What a nanobody meets on a Bacteroidota metal-binding protein: sixteen variants, one at a time

The feature I would look at first on this target is a glycine at the start of a helix. With no side chain of its own, it leaves the backbone there open to a partner. The target is a metal-binding protein from Bacteroidota (the sequence may be one domain of it), and the binder is a nanobody. Numbering is sequential along each chain.

Target sequence: MWLQTSLTQSEILSKIKKGEIAFAGNRNLKIYGLLNCASGKRMKIQNRVFFDSGTEALENGYRPCKKCMYKN

Starting nanobody: QVQLQESGGGVVGPGGSLRLACAFSGRNKGAYVVAWFRQTPGEERDFVAAITWSSGATSYGDFVEGRFTITRDNAKNTVNLQMNFLKPEDTADYYCAAYRDRPTPGSQTYWGQGTQVTVSS

Backbone model:
Amino acid sequence: MWLQTSLTQSEILSKIKKGEIAFAGNRNLKIYGLLNCASGKRMKIQNRVFFDSGTEALENGYRPCKKCMYKN
Amino acid sequence: QVQLQESGGGVVGPGGSLRLACAFSGRNKGAYVVAWFRQTPGEERDFVAAITWSSGATSYGDFVEGRFTITRDNAKNTVNLQMNFLKPEDTADYYCAAYRDRPTPGSQTYWGQGTQVTVSS
Repeated sequence: MWLQTSLTQSEILSKIKKGEIAFAGNRNLKIYGLLNCASGKRMKIQNRVFFDSGTEALENGYRPCKKCMYKN
Repeated sequence: QVQLQESGGGVVGPGGSLRLACAFSGRNKGAYVVAWFRQTPGEERDFVAAITWSSGATSYGDFVEGRFTITRDNAKNTVNLQMNFLKPEDTADYYCAAYRDRPTPGSQTYWGQGTQVTVSS
């Protein structure tokens, strides 16, 4: 789990390309979702966190974002 | 590729118990998170609980308050939701969902058809 504020933009992009970041979350709301979720664009940077997996998100007490996970 | 079938819904009195089951059918079971959601008419689906096949990591919705337990049964390929101390506000359609623990482009969420739980006197 990484806080967005603890990484540079270059580090974030590198981790995404390597598959080290799979999900983003809101540490205030304790929700996580896909990296391209529209809800994430309205989030304050200080609340944004990254996970390597859904397993990591669940282990940290996060729940899946209703909006991201329903759209298929 | 993935199919989910819920079962175990029904009618119980307040304080009663039900056990829901979600049968997982498909390849790469270990790559998935399985979750339960519930929905009442006119409302959005609420998160109930989730579990991973691989590690058994779990998370619960706030309203669960320790009353529900999600478990996995690898031999039967089922994820179960034990619901205790049921209240009228637990009345809803319960849906099983599966999504990739580590999504790739083209990953999607699979949904079952739902099973109704009704808590009434």

That glycine is Gly54 of the target. In the starting design, the nanobody's Asp101, in CDR3, hydrogen-bonded to the backbone of Gly54 and Thr55 and to the Thr55 side chain. Nearby, CDR2 lay against the target's Leu58. Elsewhere in CDR3, Tyr99 met the target's Tyr32 and Met69, Arg102 hydrogen-bonded to the backbone of Gly19 and Asp52, and Pro103 packed against Phe23 and Leu34. The nanobody's framework covered Arg63, Pro64 and Tyr70, with Asp46 forming a salt bridge to Lys66.

The structures, and the verdicts on whether a change strengthened, weakened or preserved binding, were all computed, not measured. Whether any of these proteins really binds is unknown. Each variant below is compared with the template, meaning the best design so far.

1. The first variant put isoleucine in place of Tyr99 in CDR3. Predicted binding was essentially unchanged, so the template stayed as it was. Tyr99 had hydrogen-bonded to the target's Tyr32 and packed on Tyr32 and Met69. Ile99 gave up Tyr32, kept Met69 and added Pro64, while the nanobody's Val33 settled on Gly54 and Leu58. The new nonpolar contacts probably offset the lost hydrogen bond.

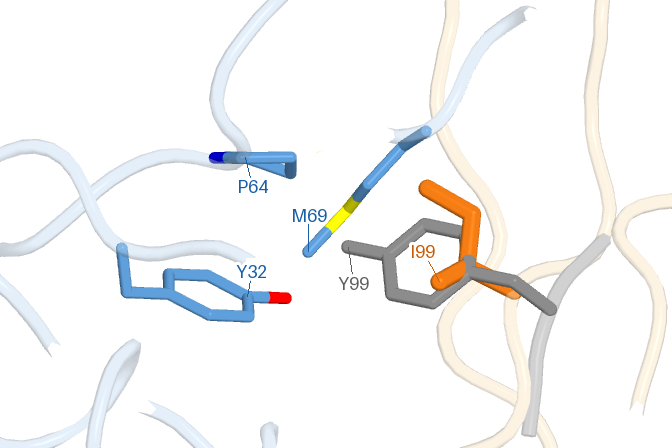
Close-up of isoleucine in place of Tyr99, with the old side chain gray, the new one orange, and the target's Tyr32, Pro64 and Met69 blue. Each close-up shows one of several predicted models, with close polar atoms joined by dashes; the text follows the consensus of the predictions, so the two can differ.

2. The same position then received methionine in place of Tyr99. This was a better predicted binder, and it became the template. Met99 kept the packing on the target's Met69 but lost everything Tyr99 had made with Tyr32. The contacts do not explain the gain. Greasiness alone cannot be the reason, since isoleucine brought no improvement; methionine's flexible, unbranched chain may simply fit better.

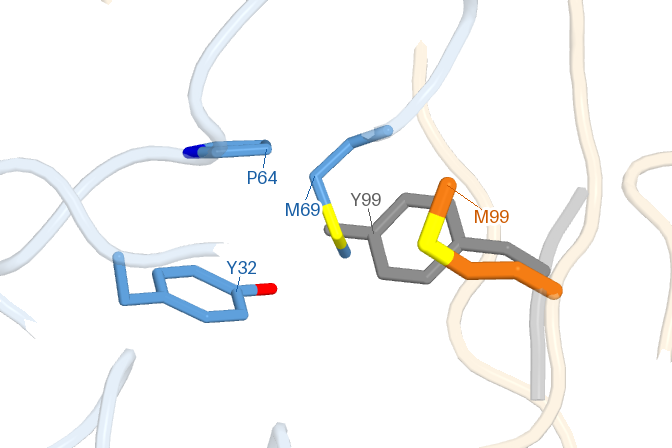
Close-up of methionine in place of Tyr99, with the target's Tyr32, Pro64 and Met69.

3. Two CDR2 mutations came together: asparagine in place of Ser55 and arginine in place of Ser59. Predicted affinity decreased, and the template was kept. Asn55 gained a hydrogen bond to the target's Glu59, which Ser55 had only grazed. Arg59 spread over Leu58, Gly61, Tyr62 and Arg63, trading Ser59's hydrogen bond to the Tyr62 backbone for one to the Gly61 backbone. Meanwhile Asp46 lost its salt bridge with Lys66, and Phe37 moved from Tyr70 to Lys66. Placing a positive charge beside the target's Arg63 may have hurt, though the pair was not separated.

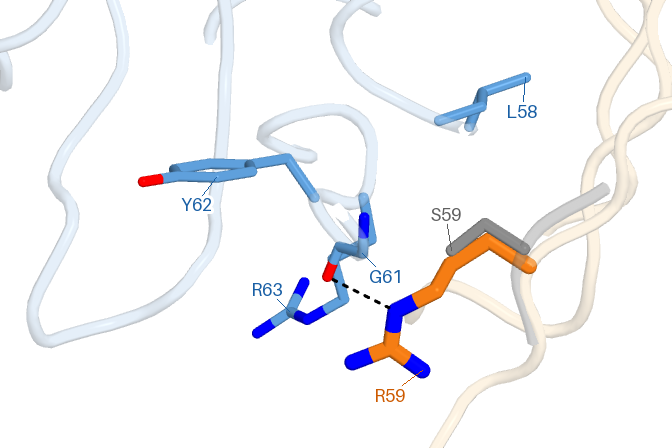
Close-up of arginine in place of Ser59, with the target's Leu58, Gly61, Tyr62 and Arg63.

4. Next came serine in place of Thr52, in CDR2. Predicted binding was about the same, and the mutation was not carried forward. Ser52 still packed on the target's Thr55 and added a hydrogen bond to it. Val33 gained Leu58 and Glu44 gained a salt bridge with Lys66, but Phe37 left Tyr70 for Lys66. Serine keeps threonine's hydroxyl in a smaller side chain, which probably explains why the swap was tolerated.

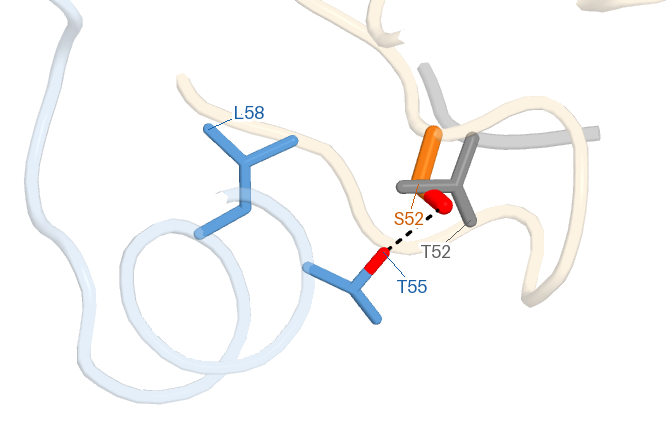
Close-up of serine in place of Thr52, with the target's Thr55 and Leu58.

5. This variant carried phenylalanine in place of Met99. It was predicted to weaken binding, so methionine remained in the template. Phe99 held on to the target's Met69 and also packed on Pro64, so the contacts alone would not have suggested a loss. A rigid ring may sit less comfortably here than a flexible chain, at least with the rest of this template around it.

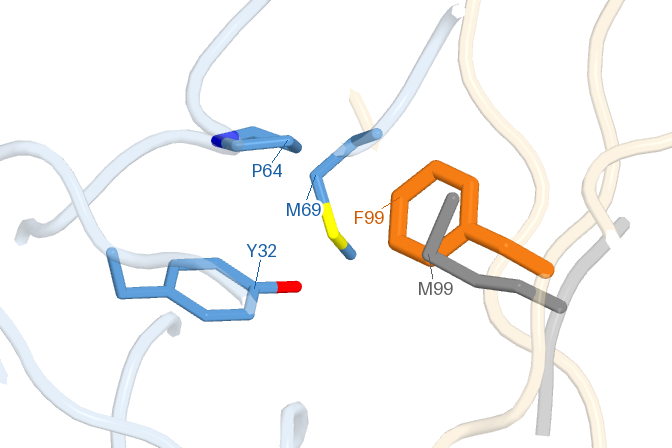
Close-up of phenylalanine in place of Met99, with the target's Tyr32, Pro64 and Met69.

6. Two larger side chains entered CDR2: tyrosine in place of Thr52 and arginine in place of Ser55. The pair was predicted to destabilize the complex severely, and it was dropped. In the template, Thr52 packed on the target's Thr55, and Ser55 lightly touched Thr55 and Glu59. The modelling could not place the variant reliably on the target, so there are no new contacts to compare. Added bulk is the likelier culprit, since arginine's charge should have suited Glu59, but neither mutation was tested alone.

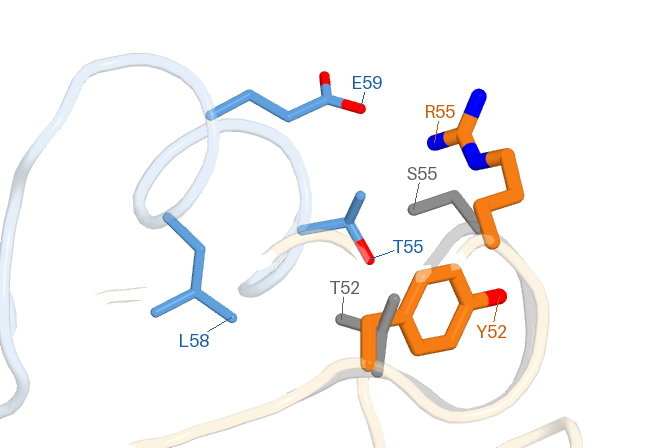
Close-up of tyrosine in place of Thr52 and arginine in place of Ser55, with the target's Thr55, Leu58 and Glu59.

7. Three mutations were combined: serine in place of Thr52, serine in place of Ala57 and phenylalanine in place of Met99. Predicted affinity increased, and all three entered the template. Ser52 again hydrogen-bonded to the target's Thr55, Phe99 again reached Pro64 and Met69, and Ser57 turned Ala57's packing on Glu59 into a hydrogen bond. Val33 also packed on Leu58, and Thr109 hydrogen-bonded to the Lys71 backbone. Alone, the change at 52 had been neutral and the one at 99 unfavorable, so Ser57, a polar partner for an acidic residue, or some cooperation among the three probably made the difference.

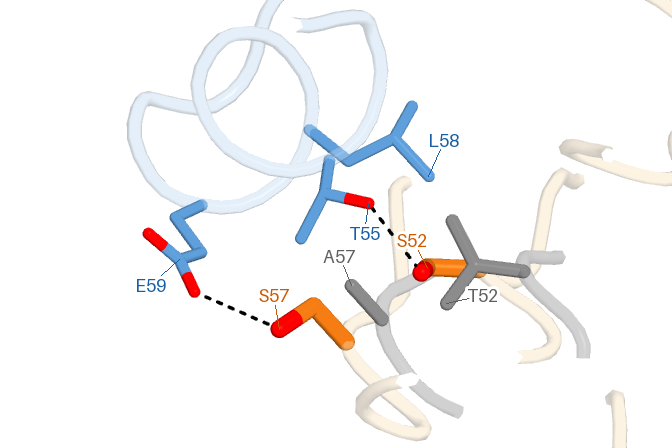
Close-up of serine in place of Thr52 and serine in place of Ala57, with the target's Thr55, Leu58 and Glu59.

8. This variant had alanine in place of Val33 in CDR1, with lysine in place of Ser54 and threonine in place of Ser55 in CDR2. It was a poorer predicted binder, and the template did not change. Val33 had packed on the target's Gly54 and Leu58; Ala33 only brushed Leu58. Lys54 found no lasting partner, while the nanobody's new Thr55 packed on the target's own Thr55. Pro103 gained Ala22, and Arg102 lost Ser53. The smaller alanine may have left Leu58 poorly covered, but the three effects cannot be separated.

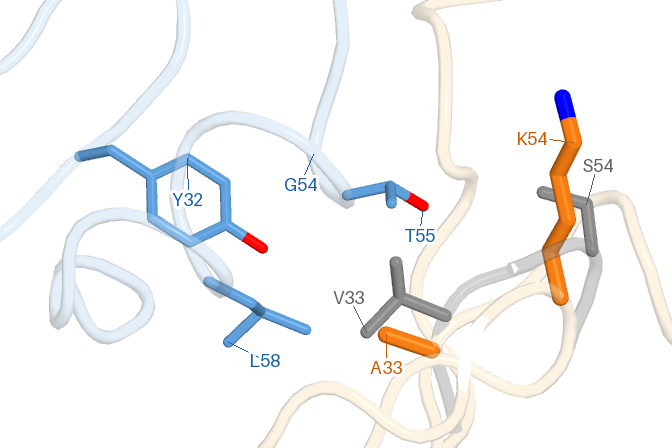
Close-up of alanine in place of Val33 and lysine in place of Ser54, with the target's Tyr32, Gly54, Thr55 and Leu58.

9. Here arginine stood in place of Val33, serine in place of Asp101 and alanine in place of Pro103. Predicted binding was drastically reduced, and the template stood. It lost a reliable placement on the target altogether. The residues replaced had been working ones: Val33 against Gly54 and Leu58, Asp101 hydrogen-bonded to Gly54 and Thr55, and Pro103 against Phe23 and Leu34. A charged arginine facing nonpolar Leu58 is one plausible problem, but the blame cannot be divided.

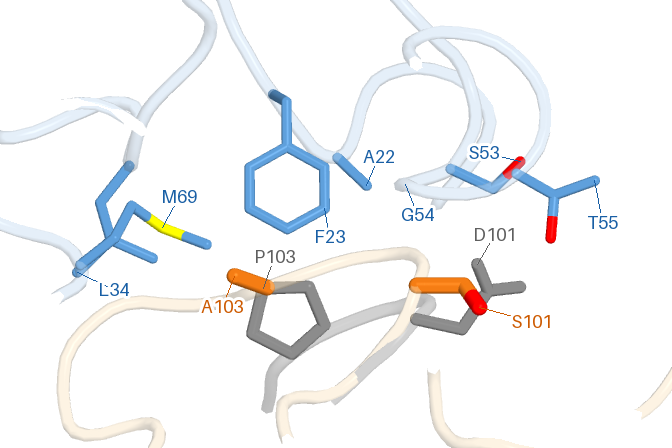
Close-up of serine in place of Asp101 and alanine in place of Pro103, laid onto the earlier design's pose, with the target's Ala22, Phe23, Leu34, Ser53, Gly54, Thr55 and Met69.

10. The next set was alanine in place of Ser55 in CDR2, with valine in place of Thr104 and glycine in place of Ser107 in CDR3. The trio was predicted to strengthen binding and was carried forward. Ala55 still only skimmed the target's Thr55, and positions 104 and 107 had no steady contact before or after. Pro103 gained Ala22, while Thr109 lost its hydrogen bond to the Lys71 backbone. These contacts do not account for the gain. An effect on the shape of the CDR3 loop is possible, since glycine is unusually flexible.

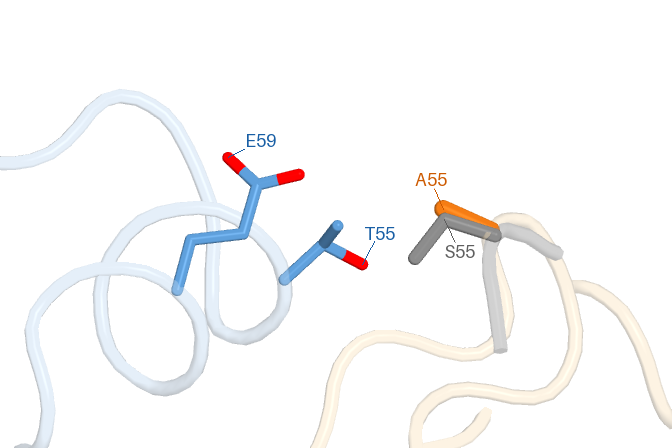
Close-up of alanine in place of Ser55, with the target's Thr55 and Glu59.

11. Two earlier residues returned: alanine in place of Ser57 and tyrosine in place of Phe99. Predicted affinity fell, and neither was kept. Ala57 still packed on the target's Glu59 but lost the hydrogen bond. Tyr99 regained its hydrogen bond to Tyr32 and kept Pro64 and Met69, but gave up Tyr70. Asp101 added packing on Gly54 and Thr55, whereas Val33 lost Gly54 and Trp111 lost a hydrogen bond to the Tyr70 backbone. Losing the hydroxyl beside Glu59 may have mattered, though the pair was tested only together.

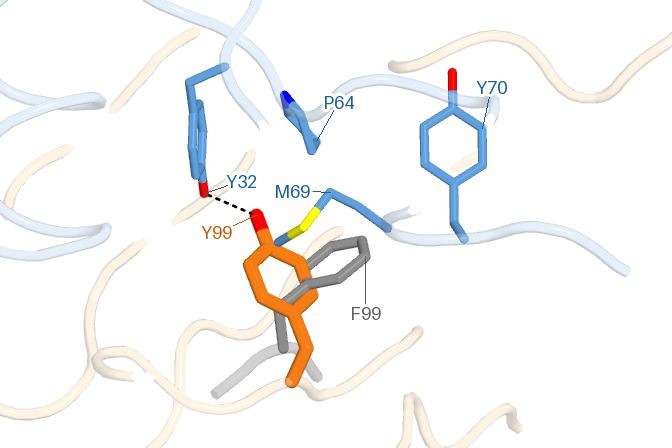
Close-up of tyrosine in place of Phe99, with the target's Tyr32, Pro64, Met69 and Tyr70.

12. CDR3 then took isoleucine in place of Phe99 and alanine in place of Tyr110. Predicted binding was improved, and the template was updated with both. Ile99 kept only Pro64 of Phe99's contacts with Pro64, Met69 and Tyr70, and position 110 had no steady contact either way. The gains were at Gln108, which now packed on Leu34 and Met69 and paired backbone to backbone with Lys71; Arg102 lost its packing on Ser53. Less bulk at 99 and 110 may have let the loop settle closer, but which mutation helped is unresolved.

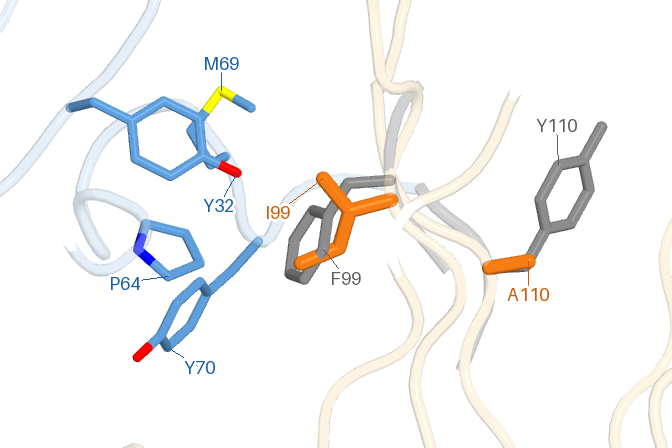
Close-up of isoleucine in place of Phe99 and alanine in place of Tyr110, with the target's Tyr32, Pro64, Met69 and Tyr70.

13. This variant combined threonine in place of Val33, valine in place of Thr58 and histidine in place of Gly107. It was a far poorer predicted binder, and the template was retained. Thr33 merely grazed the target's Tyr32, Gly54 and Leu58, and Val58 touched Leu58 as lightly as Thr58 had. His107 lost Gly107's slight contact with Lys71 and Asn72, and neighboring Gln108 lost Leu34 and its backbone pairing with Lys71. Asp101 gained packing on Gly54 and Thr55. Threonine is close to valine in size but more polar, so it may suit Leu58 less well; histidine's share is unknown.

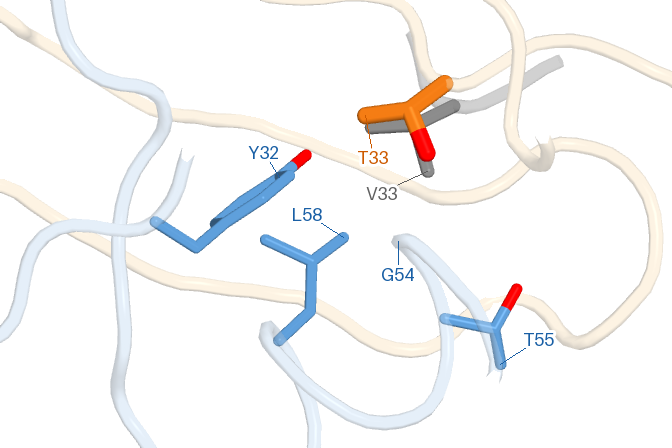
Close-up of threonine in place of Val33, with the target's Tyr32, Gly54, Thr55 and Leu58.

14. Three CDR3 mutations followed: glutamine in place of Asp101, threonine in place of Gln108 and valine in place of Thr109. Together they were predicted to weaken binding greatly, and none was adopted. Gln101 kept the hydrogen bonds to the target's Gly54 and Thr55 and even packed on Thr55. Thr108 and Val109, however, lost the backbone pairing with Lys71 and were left with only light contacts. Val109 also lost Thr109's hydrogen bond to the Met69 backbone and its packing on Tyr70. New packing by Arg45 on Tyr70 and by Arg102 on Gly19 and Ala22 did not compensate. Valine's side chain cannot hydrogen-bond, which probably contributed.

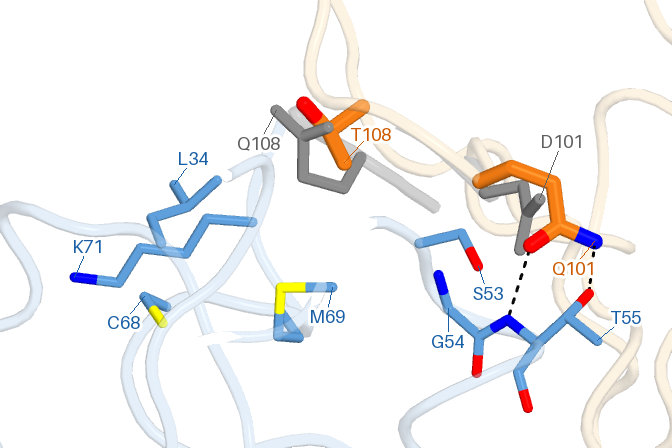
Close-up of glutamine in place of Asp101 and threonine in place of Gln108, with the target's Leu34, Ser53, Gly54, Thr55, Cys68, Met69 and Lys71.

15. Glycine in place of Ser57, tyrosine in place of Ile99 and serine in place of Arg102 were tried together. Predicted affinity dropped sharply, and the template was unaltered. Gly57 lost the target's Glu59 and only touched Leu58. Tyr99 kept Pro64 and added Met69, but made no hydrogen bond to Tyr32 this time. Ser102 lost Arg102's hydrogen bonds to the backbone of Gly19 and Asp52, and Gln108 lost its contacts with Leu34, Met69 and Lys71. Asp101 gained packing on Thr55. Serine is probably too short to replace arginine's reach, though the trio was not split.

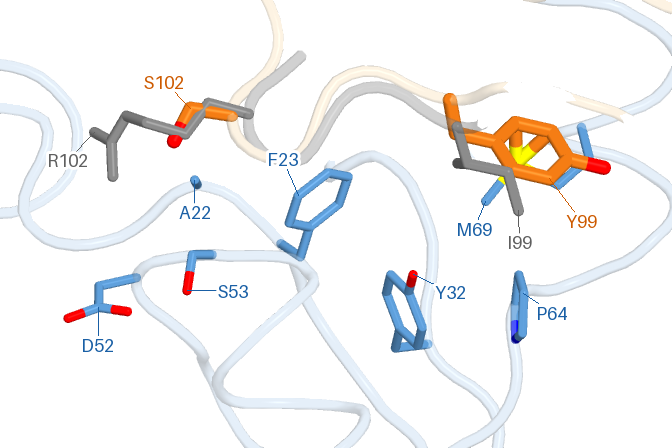
Close-up of serine in place of Arg102 and tyrosine in place of Ile99, with the target's Ala22, Phe23, Tyr32, Asp52, Ser53, Pro64 and Met69.

16. The last variant held isoleucine in place of Ser57, serine in place of Thr58 and isoleucine in place of Thr109. Its predicted binding was reduced, and the template remained. Ile57 packed on the target's Leu58 and Glu59 but lost the hydrogen bond to Glu59; Ser58 changed nothing visible. Ile109 packed on Met69 and Tyr70 but lost the hydrogen bond to the Met69 backbone and the backbone pairing with Lys71, which Gln108 lost too. Ser59 came off Leu58, and Phe37 moved from Tyr70 to Lys66. Arg45 also packed on Lys66, and Glu44 gained a salt bridge with Lys67. Isoleucine's side chain cannot hydrogen-bond, so extra packing probably did not repay the lost polar contacts.

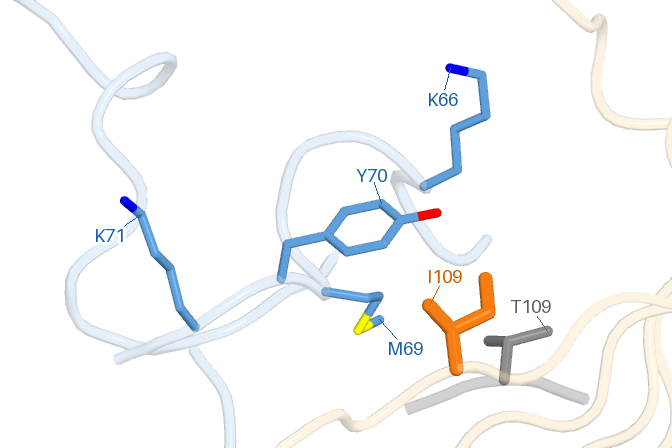
Close-up of isoleucine in place of Thr109, with the target's Lys66, Met69, Tyr70 and Lys71.

The best design overall was therefore the template set by variant 12, a far better predicted binder than the starting nanobody.

Final nanobody: QVQLQESGGGVVGPGGSLRLACAFSGRNKGAYVVAWFRQTPGEERDFVAAISWSAGSTSYGDFVEGRFTITRDNAKNTVNLQMNFLKPEDTADYYCAAIRDRPVPGGQTAWGQGTQVTVSS

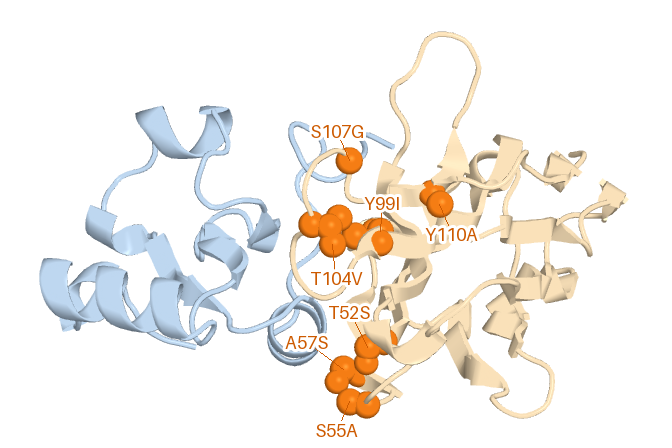
The whole final complex, with the target pale blue, the nanobody pale orange, and the side chains that differ from the start shown as orange spheres.

So what does this target want? Around its Gly54, Thr55 and Leu58, the predictions favor Asp101 for hydrogen bonding and Val33 for compact nonpolar packing. Every replacement tried at either position lost, though always in company. Small residues suit CDR2: serine at 52 was neutral alone, serine at 57 can hydrogen-bond to Glu59, and alanine at 55 came in with a favorable set. Large side chains at 52 and 55 are best avoided, and arginine at 59 looks doubtful.

Position 99 is more forgiving. It favors a nonpolar side chain near Pro64 and Met69, but the best choice depended on its surroundings, and a hydrogen bond to Tyr32 was not needed. Further along CDR3, the predictions favor keeping Arg102 for the Gly19 and Asp52 backbone, Pro103 for the pocket of Ala22, Phe23 and Leu34, and Gln108 and Thr109 for the stretch from Met69 to Lys71. Glycine at 107 and alanine at 110 came with favorable sets, while histidine at 107 came with a very poor one. In the framework, Phe37 and Trp111 cover Tyr70, Phe47 covers Arg63 and Pro64, and Glu44 pairs with Lys66; none of these was varied, so their importance is inferred from contacts alone.